User: Which surface of the target does this binder cover?

The target is a DUF6966 domain-containing protein from Vibrio: MKNISSIVSEMIELLETYGYFDWAKALKSNVSYMSDSPTEAKSRIVSMYGGMGSLNDIVLHQNGVPNLKDNLRFSELRSELYNICIK

The starting design is a 63-residue minibinder: SLQERLARLSEAAEATGRERYEERVRSSADPERAGRTSPPRQEQIIRAEAGRIALEELEEELQ

Predicted complex (target, then binder):
């Protein structure tokens, strides 16, 4: 099983590559709670999945076109992260 | 290629993506707040909706 740190690191790399710097920063901030308060870190991360314009609304575009390989990978990571955080 | 097919599907889905975005605004818990999103951010979300539709359609074609 991948740990939360590895999953988040890959997500941050993808987000930064595609210019989603605010999302990358928010994810870094929320995962930083894992050492001292895993329950709070997970709760803050889960809150990123709700609402319009949330983490679930991110589709990685390259030159105005969604990138197939990177979106498939990001979707896997996004789903894995959610599942870890709700258990 | 699959990447080229995805590009075509995403372009074809832009009108539907806009309709879905507008429906999501109407059905949100606070439609007035949701509707105050800036025009550039609205277009970003609409493009993401179109991309999601395209990814879903491509995935169905591969089954």
């Amino acid at each position: 099983m991948k740990n939360i740190s590895s999953i988040v690191s890959e997500m941050i790399e993808l987000l930064e590559t595609y210019g989603y710097f605010d999302w990358a920063k928010a994810l870094k901030s929320n995962v930083s709670y894992m050492s001292d308060s895993p329950t709070e870190a997970k709760s803050r991360i889960v809150s990123m999945y709700g609402g319009m314009g949330s983490l679930n609304d991110i589709v990685l575009h390259q030159n105005g076109v969604p990138n197939l390989k990177d979106n498939l990978r990001f979707s896997e990571l996004r789903s894995e992260l959610y599942n870890i955080c709700i258990k | 290629s699959l990447q080229e097919r995805l590009a075509r599907l995403s372009e074809a889905a832009e009108a539907t993506g806009r309709e879905r975005y507008e429906e999501r605004v109407r059905s949100s818990a606070d439609p007035e707040r949701a509707g105050r999103t800036s025009p550039p951010r609205q277009e970003q979300i609409i493009r993401a909706e179109a991309g999601r539709i395209a990814l879903e359609e491509l995935e169905e074609e591969l089954q």

Expert: Its two helices cover a loop-rich stretch from target M52 to N71, with exposed hydrophobic side chains and the acidic D57. All structures and binding outcomes here are computed, and none is measured. Each trial is compared with the parent, the best design so far.

User: How does A48S look for binding?

Expert: Promising: predicted binding improves, and it becomes the parent. The alanine in helix 2 rests against target V59. Serine keeps that contact and hydrogen-bonds to the target's D57 backbone, which may outweigh binder R52 losing its bond to the target's N56 backbone.

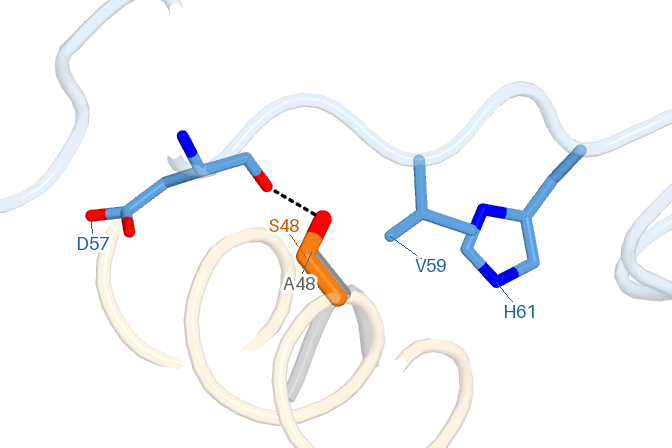
A48S beside target D57, V59 and H61, with the old side chain gray, the new one orange and target residues blue. These views use one predicted model apiece and draw its polar contacts as dashes; only those that persist from model to model count as bonds in the text.

User: Is Q3L with L58F beneficial, detrimental or neutral?

Expert: Strongly detrimental in the prediction, so the parent stays. Binder Q3 hydrogen-bonds to the backbone of target P66 and L68, which a leucine side chain cannot do, while binder L58 leans on target L68. The variant has no reliable placement, and neither substitution can be singled out.

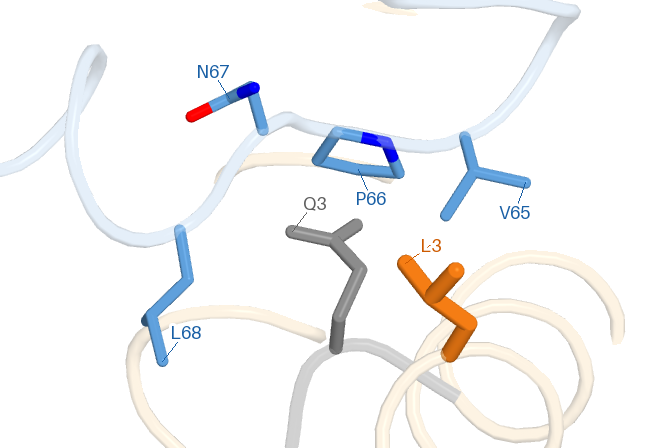
Q3L with target V65, P66, N67 and L68.

User: Could I45F weaken the interaction?

Expert: Yes, the model expects it to be much weaker, and it is dropped. The isoleucine in helix 2 lies against target M52 and G53. A rigid ring may not fit there in this parent, though the docking is too uncertain to tell.

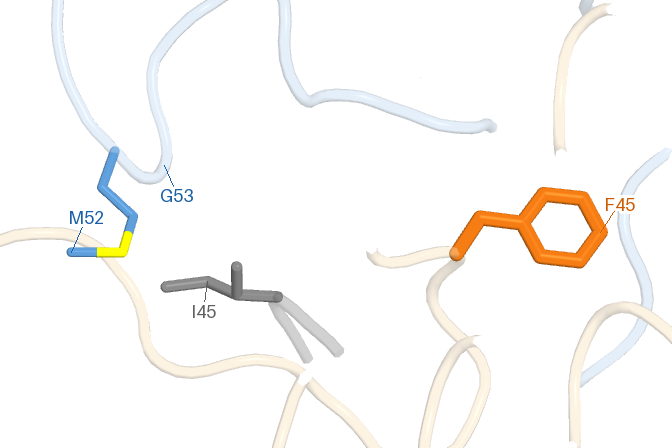
I45F laid onto the earlier design's pose, with target M52 and G53.

User: Do L6H and R41V make this a weaker binder?

Expert: Yes, far weaker by prediction, so both are discarded. Binder L6 covers target P66 and L68, and binder R41 hydrogen-bonds to the target's G53 backbone. Histidine is more polar than leucine, and valine's side chain cannot donate that bond. Either might explain why no convincing complex emerges.

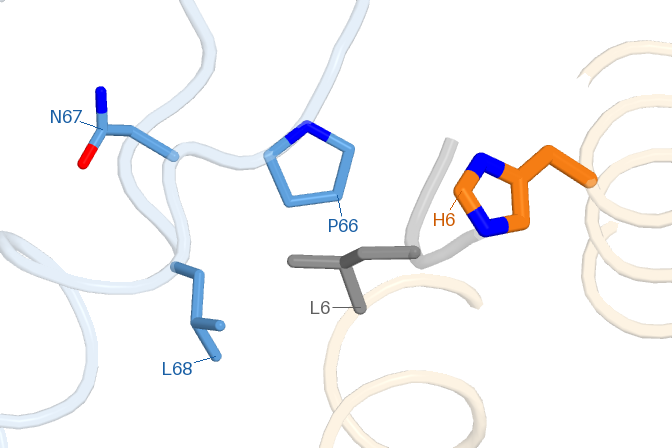
L6H laid onto the earlier design's pose, with target P66, N67 and L68.

User: How would A7L fare relative to the parent?

Expert: Worse, the model predicts, and alanine stays. It sits in helix 1 against target V65. Leucine may crowd that spot, but its position cannot be established.

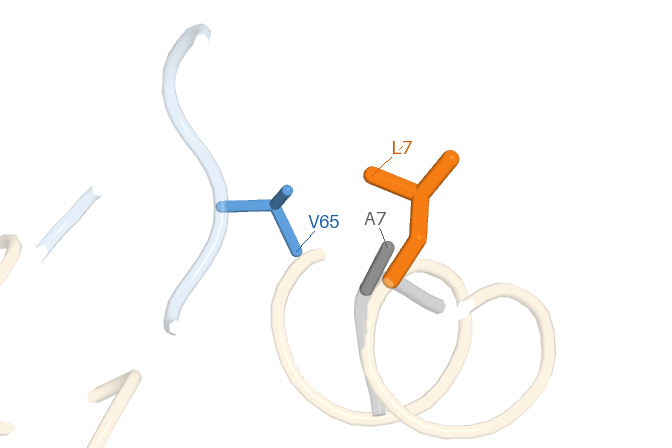
A7L with target V65.

User: How does G51F look?

Expert: Promising: computed binding improves, giving a new parent. The glycine in helix 2 only grazes target V59 and P66, whereas phenylalanine lies against both and reaches target N71. The ring probably fills a largely hydrophobic gap. Contacts shift elsewhere: binder L2, A7 and S48 lose theirs with target L68, V65 and V59, respectively, while binder R41 meets target G53 and binder I45 and S48 meet target D57.

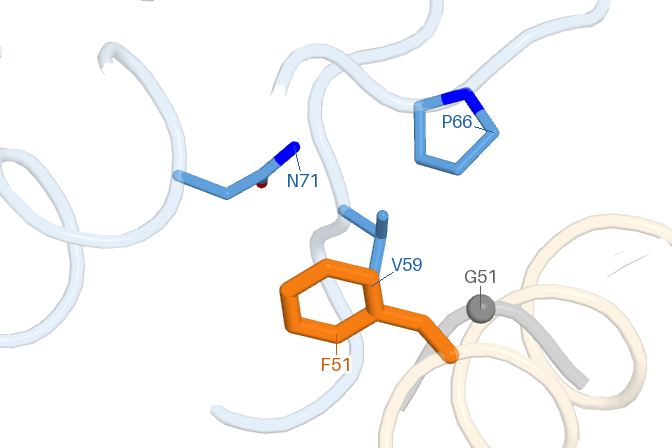
G51F with target V59, P66 and N71.

User: Which label suits L2P with E56A?

Expert: Beneficial, as modelled, and both are carried forward. Binder position 2 only brushes target L68 before and after, and binder position 56 has no lasting target contact either way. The contacts do not explain the gain.

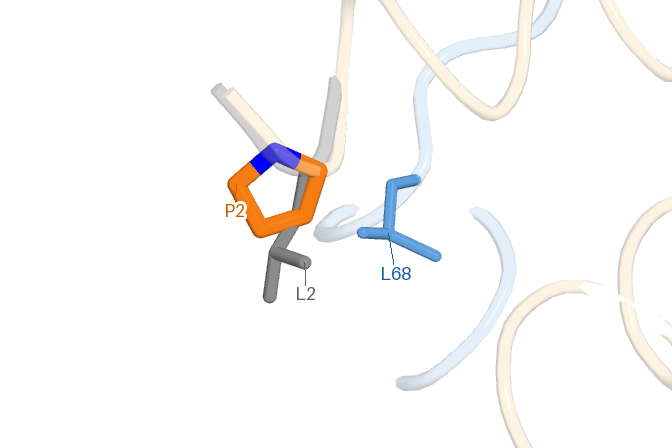
L2P with target L68.

User: Could E11R, P39K, I45F and E59R together weaken the interaction?

Expert: Unlikely; they are predicted to strengthen it, and all four join the parent. Binder positions 11 and 39 make no steady target contact, and binder R59 just reaches target L72. Where I45 touches target M52, G53 and D57, F45 keeps only M52. Binder T37 gains contact with M52 and binder Q44 bonds to the G53 backbone, while binder R24 loses its salt bridge to D57 and binder V25 slips from M52.

No single substitution earns the credit. Since I45F alone fares badly in an earlier parent, its effect seems to depend on context.

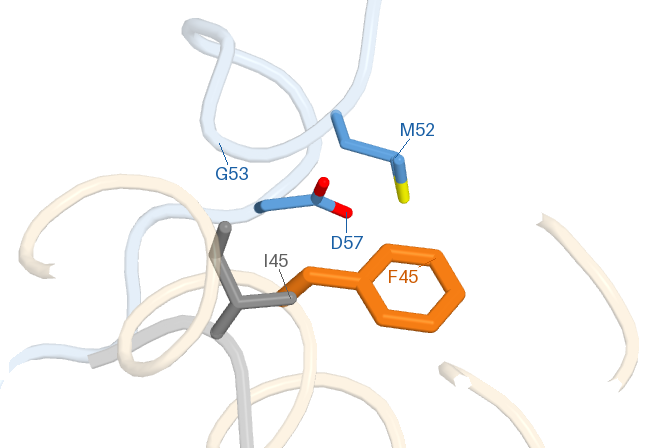
I45F with target M52, G53 and D57.

User: Would R47W, F51M, L55E and L58Q make a weaker binder?

Expert: Yes, a much weaker one in the model, and none is kept. In the parent, binder R47 touches target V59 and hydrogen-bonds to target H61, F51 fills its gap, and binder L55 and L58 meet target L72 and L68. Polar replacements for those leucines plausibly suit their oily partners poorly, but with four changes and no trustworthy pose, the cause stays open.

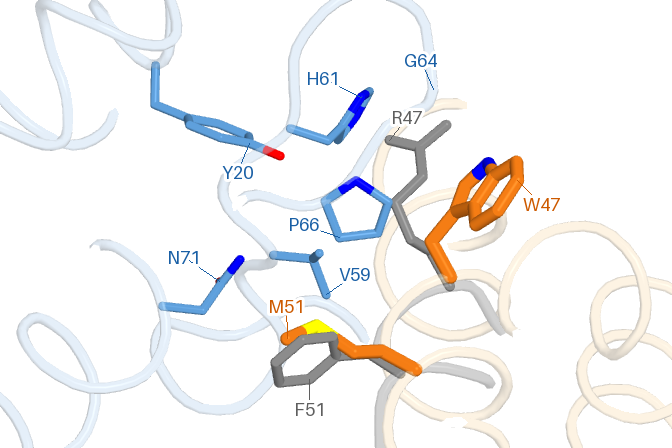
F51M and R47W with target Y20, V59, H61, G64, P66 and N71.

User: With Q3H and F51W, how would the binder fare?

Expert: Far worse than the parent, by prediction, so both are rejected. Tryptophan keeps phenylalanine's partners, but histidine loses the backbone bonds to target P66 and L68 and merely skims target V65. Binder S10 and L58 also lose contact with P66 and L68, respectively. The missing bonds are a plausible cause, though the larger ring could contribute.

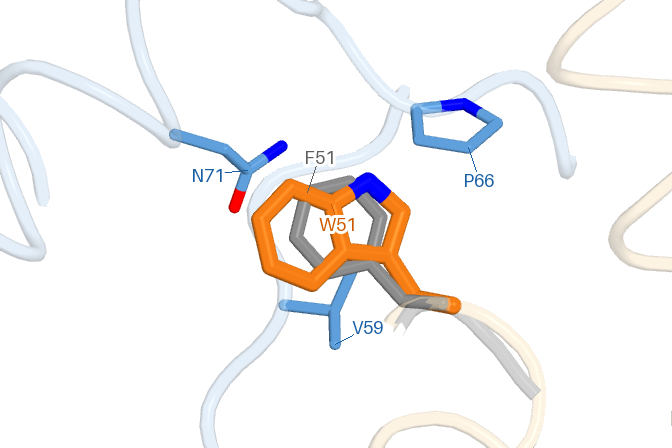
F51W with target V59, P66 and N71.

User: How do V25F and R47Y look?

Expert: Poor; predicted binding deteriorates, and the parent stands. Binder F25 meets target M52 more fully than valine does. Binder Y47 still touches target V59 and H61, but trades arginine's hydrogen bond to H61 for one to the target's G64 backbone. Meanwhile binder R24 leaves M52, and binder Q44 swaps its backbone bonds with target G53 and S54 for one with D57. The new contacts apparently do not repay the losses.

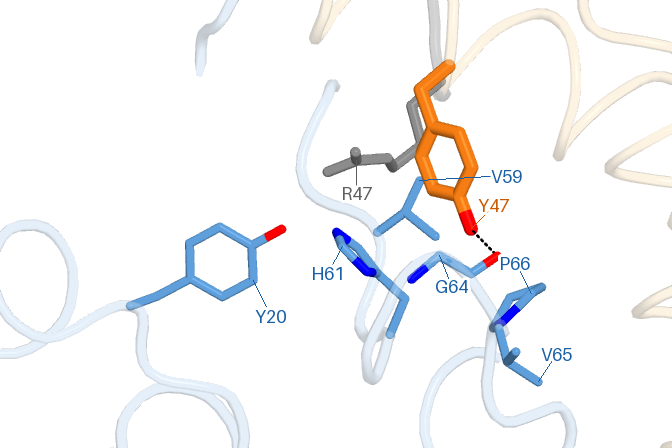
R47Y with target Y20, V59, H61, G64, V65 and P66.

User: Is S48Q beneficial, detrimental or neutral?

Expert: Severely detrimental, as computed, so serine stays. Glutamine keeps serine's contact with target D57, adds target V59 and bonds to the target's N56 backbone. However, binder R52 loses its own bond there, and binder Q44 loses its hold on target S54 and D57. The longer side chain seems to displace its neighbors.

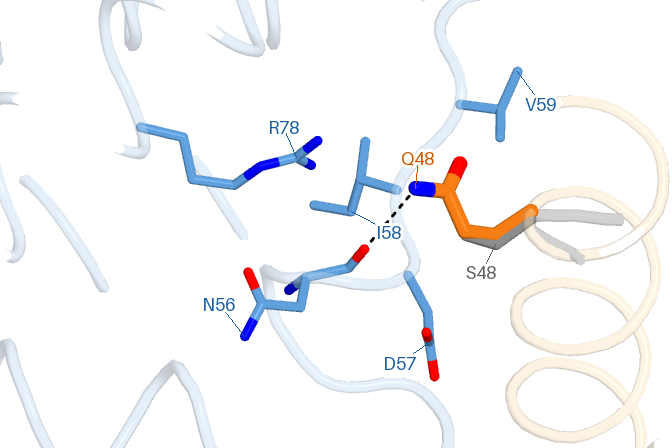
S48Q with target N56, D57, I58, V59 and R78.

User: Could R47E with R52W weaken the interaction?

Expert: Yes, the predicted weakening is large, and both arginines stay. Binder R47 bonds to target H61, while binder R52 bonds to the target's N56 backbone and forms a salt bridge with D57. The variant cannot be placed with confidence. Losing positive charge near D57 may matter, but the two effects are inseparable.

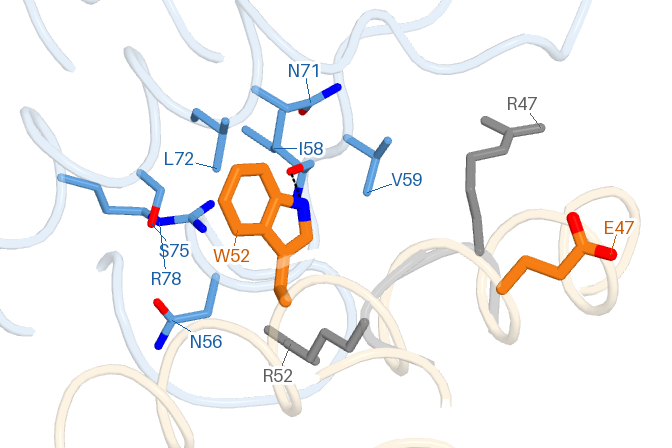
R52W and R47E with target N56, I58, V59, N71, L72, S75 and R78.

User: Do A7V, Q44S, F45V and S48L make it a weaker binder?

Expert: Yes, far weaker in the prediction, and the set is dropped. Binder position 7 stays marginal. Binder S44 bonds to the target's D57 backbone instead of glutamine's G53 and S54, V45 adds target D57, and L48 adds target V59. Binder R24 regains its salt bridge, but binder R41 loses a bond to the target's M52 backbone. Shortening position 44 and enlarging 48 are both suspects.

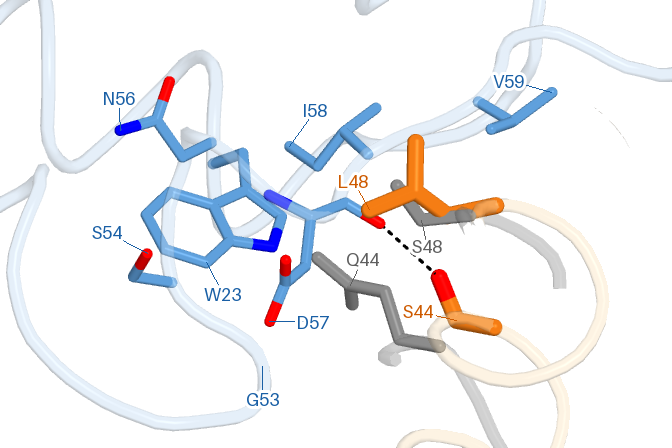
Q44S and S48L with target W23, G53, S54, N56, D57, I58 and V59.

User: How would R41M fare against the parent?

Expert: Worse, the model expects, so arginine remains. Methionine still touches target G53 but cannot supply the hydrogen bond to the target's M52 backbone, and binder R52's salt bridge to D57 also disappears. This suggests position 41 needs a polar tip as well as length.

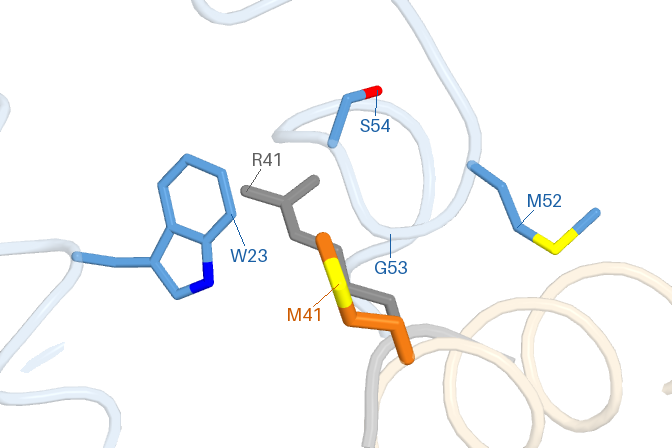
R41M with target W23, M52, G53 and S54.

User: How do T37P and S48G look?

Expert: Promising: predicted binding improves, and both are kept. Proline in the binder's loop retains threonine's contact with target M52. Glycine gives up serine's packing against target D57, only skirting it and V59, and binder R41 loses its bond to the M52 backbone. The contacts do not explain the gain, though a stiffer loop or extra room at position 48 might.

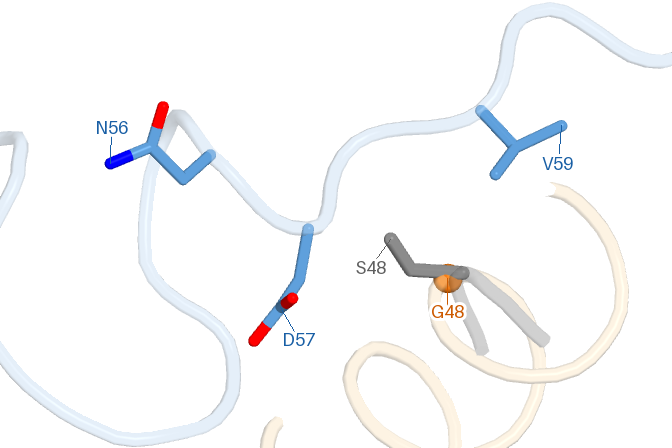
S48G with target N56, D57 and V59.

User: Which design is best overall?

Expert: That last parent, predicted to bind far better than the start, with a confidently modelled interface. Its net substitutions are L2P, E11R, T37P, P39K, I45F, A48G, G51F, E56A and E59R.

Its sequence is: SPQERLARLSRAAEATGRERYEERVRSSADPERAGRPSKPRQEQFIRGEAFRIALAELREELQ

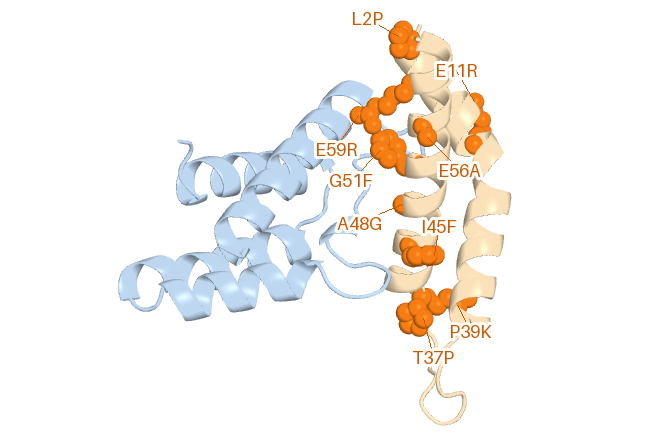
The whole final complex, with the target pale blue, the binder pale orange and side chains that differ from the start as orange spheres.

User: What does this target want from a binder?

Expert: The predictions favor hydrophobic cover for its exposed side chains. Binder F51, supported by a single-substitution trial, meets target V59, P66 and N71. Binder L6, L55 and L58 cover target P66, L68 and L72, while binder Y21, R24, P37 and F45 surround target M52.

They also favor long hydrogen-bond donors: binder Q3 for the target backbone at P66 and L68, binder R41 and Q44 for the backbone around G53, binder R47 for target H61, and binder R52 for target N56 and D57. Of these, only R41 is tested alone.

Binder positions 7 and 48 do best when small. The predictions argue against bulk there, against polar replacements for the interface leucines, and against giving up existing hydrogen bonds just to add contacts.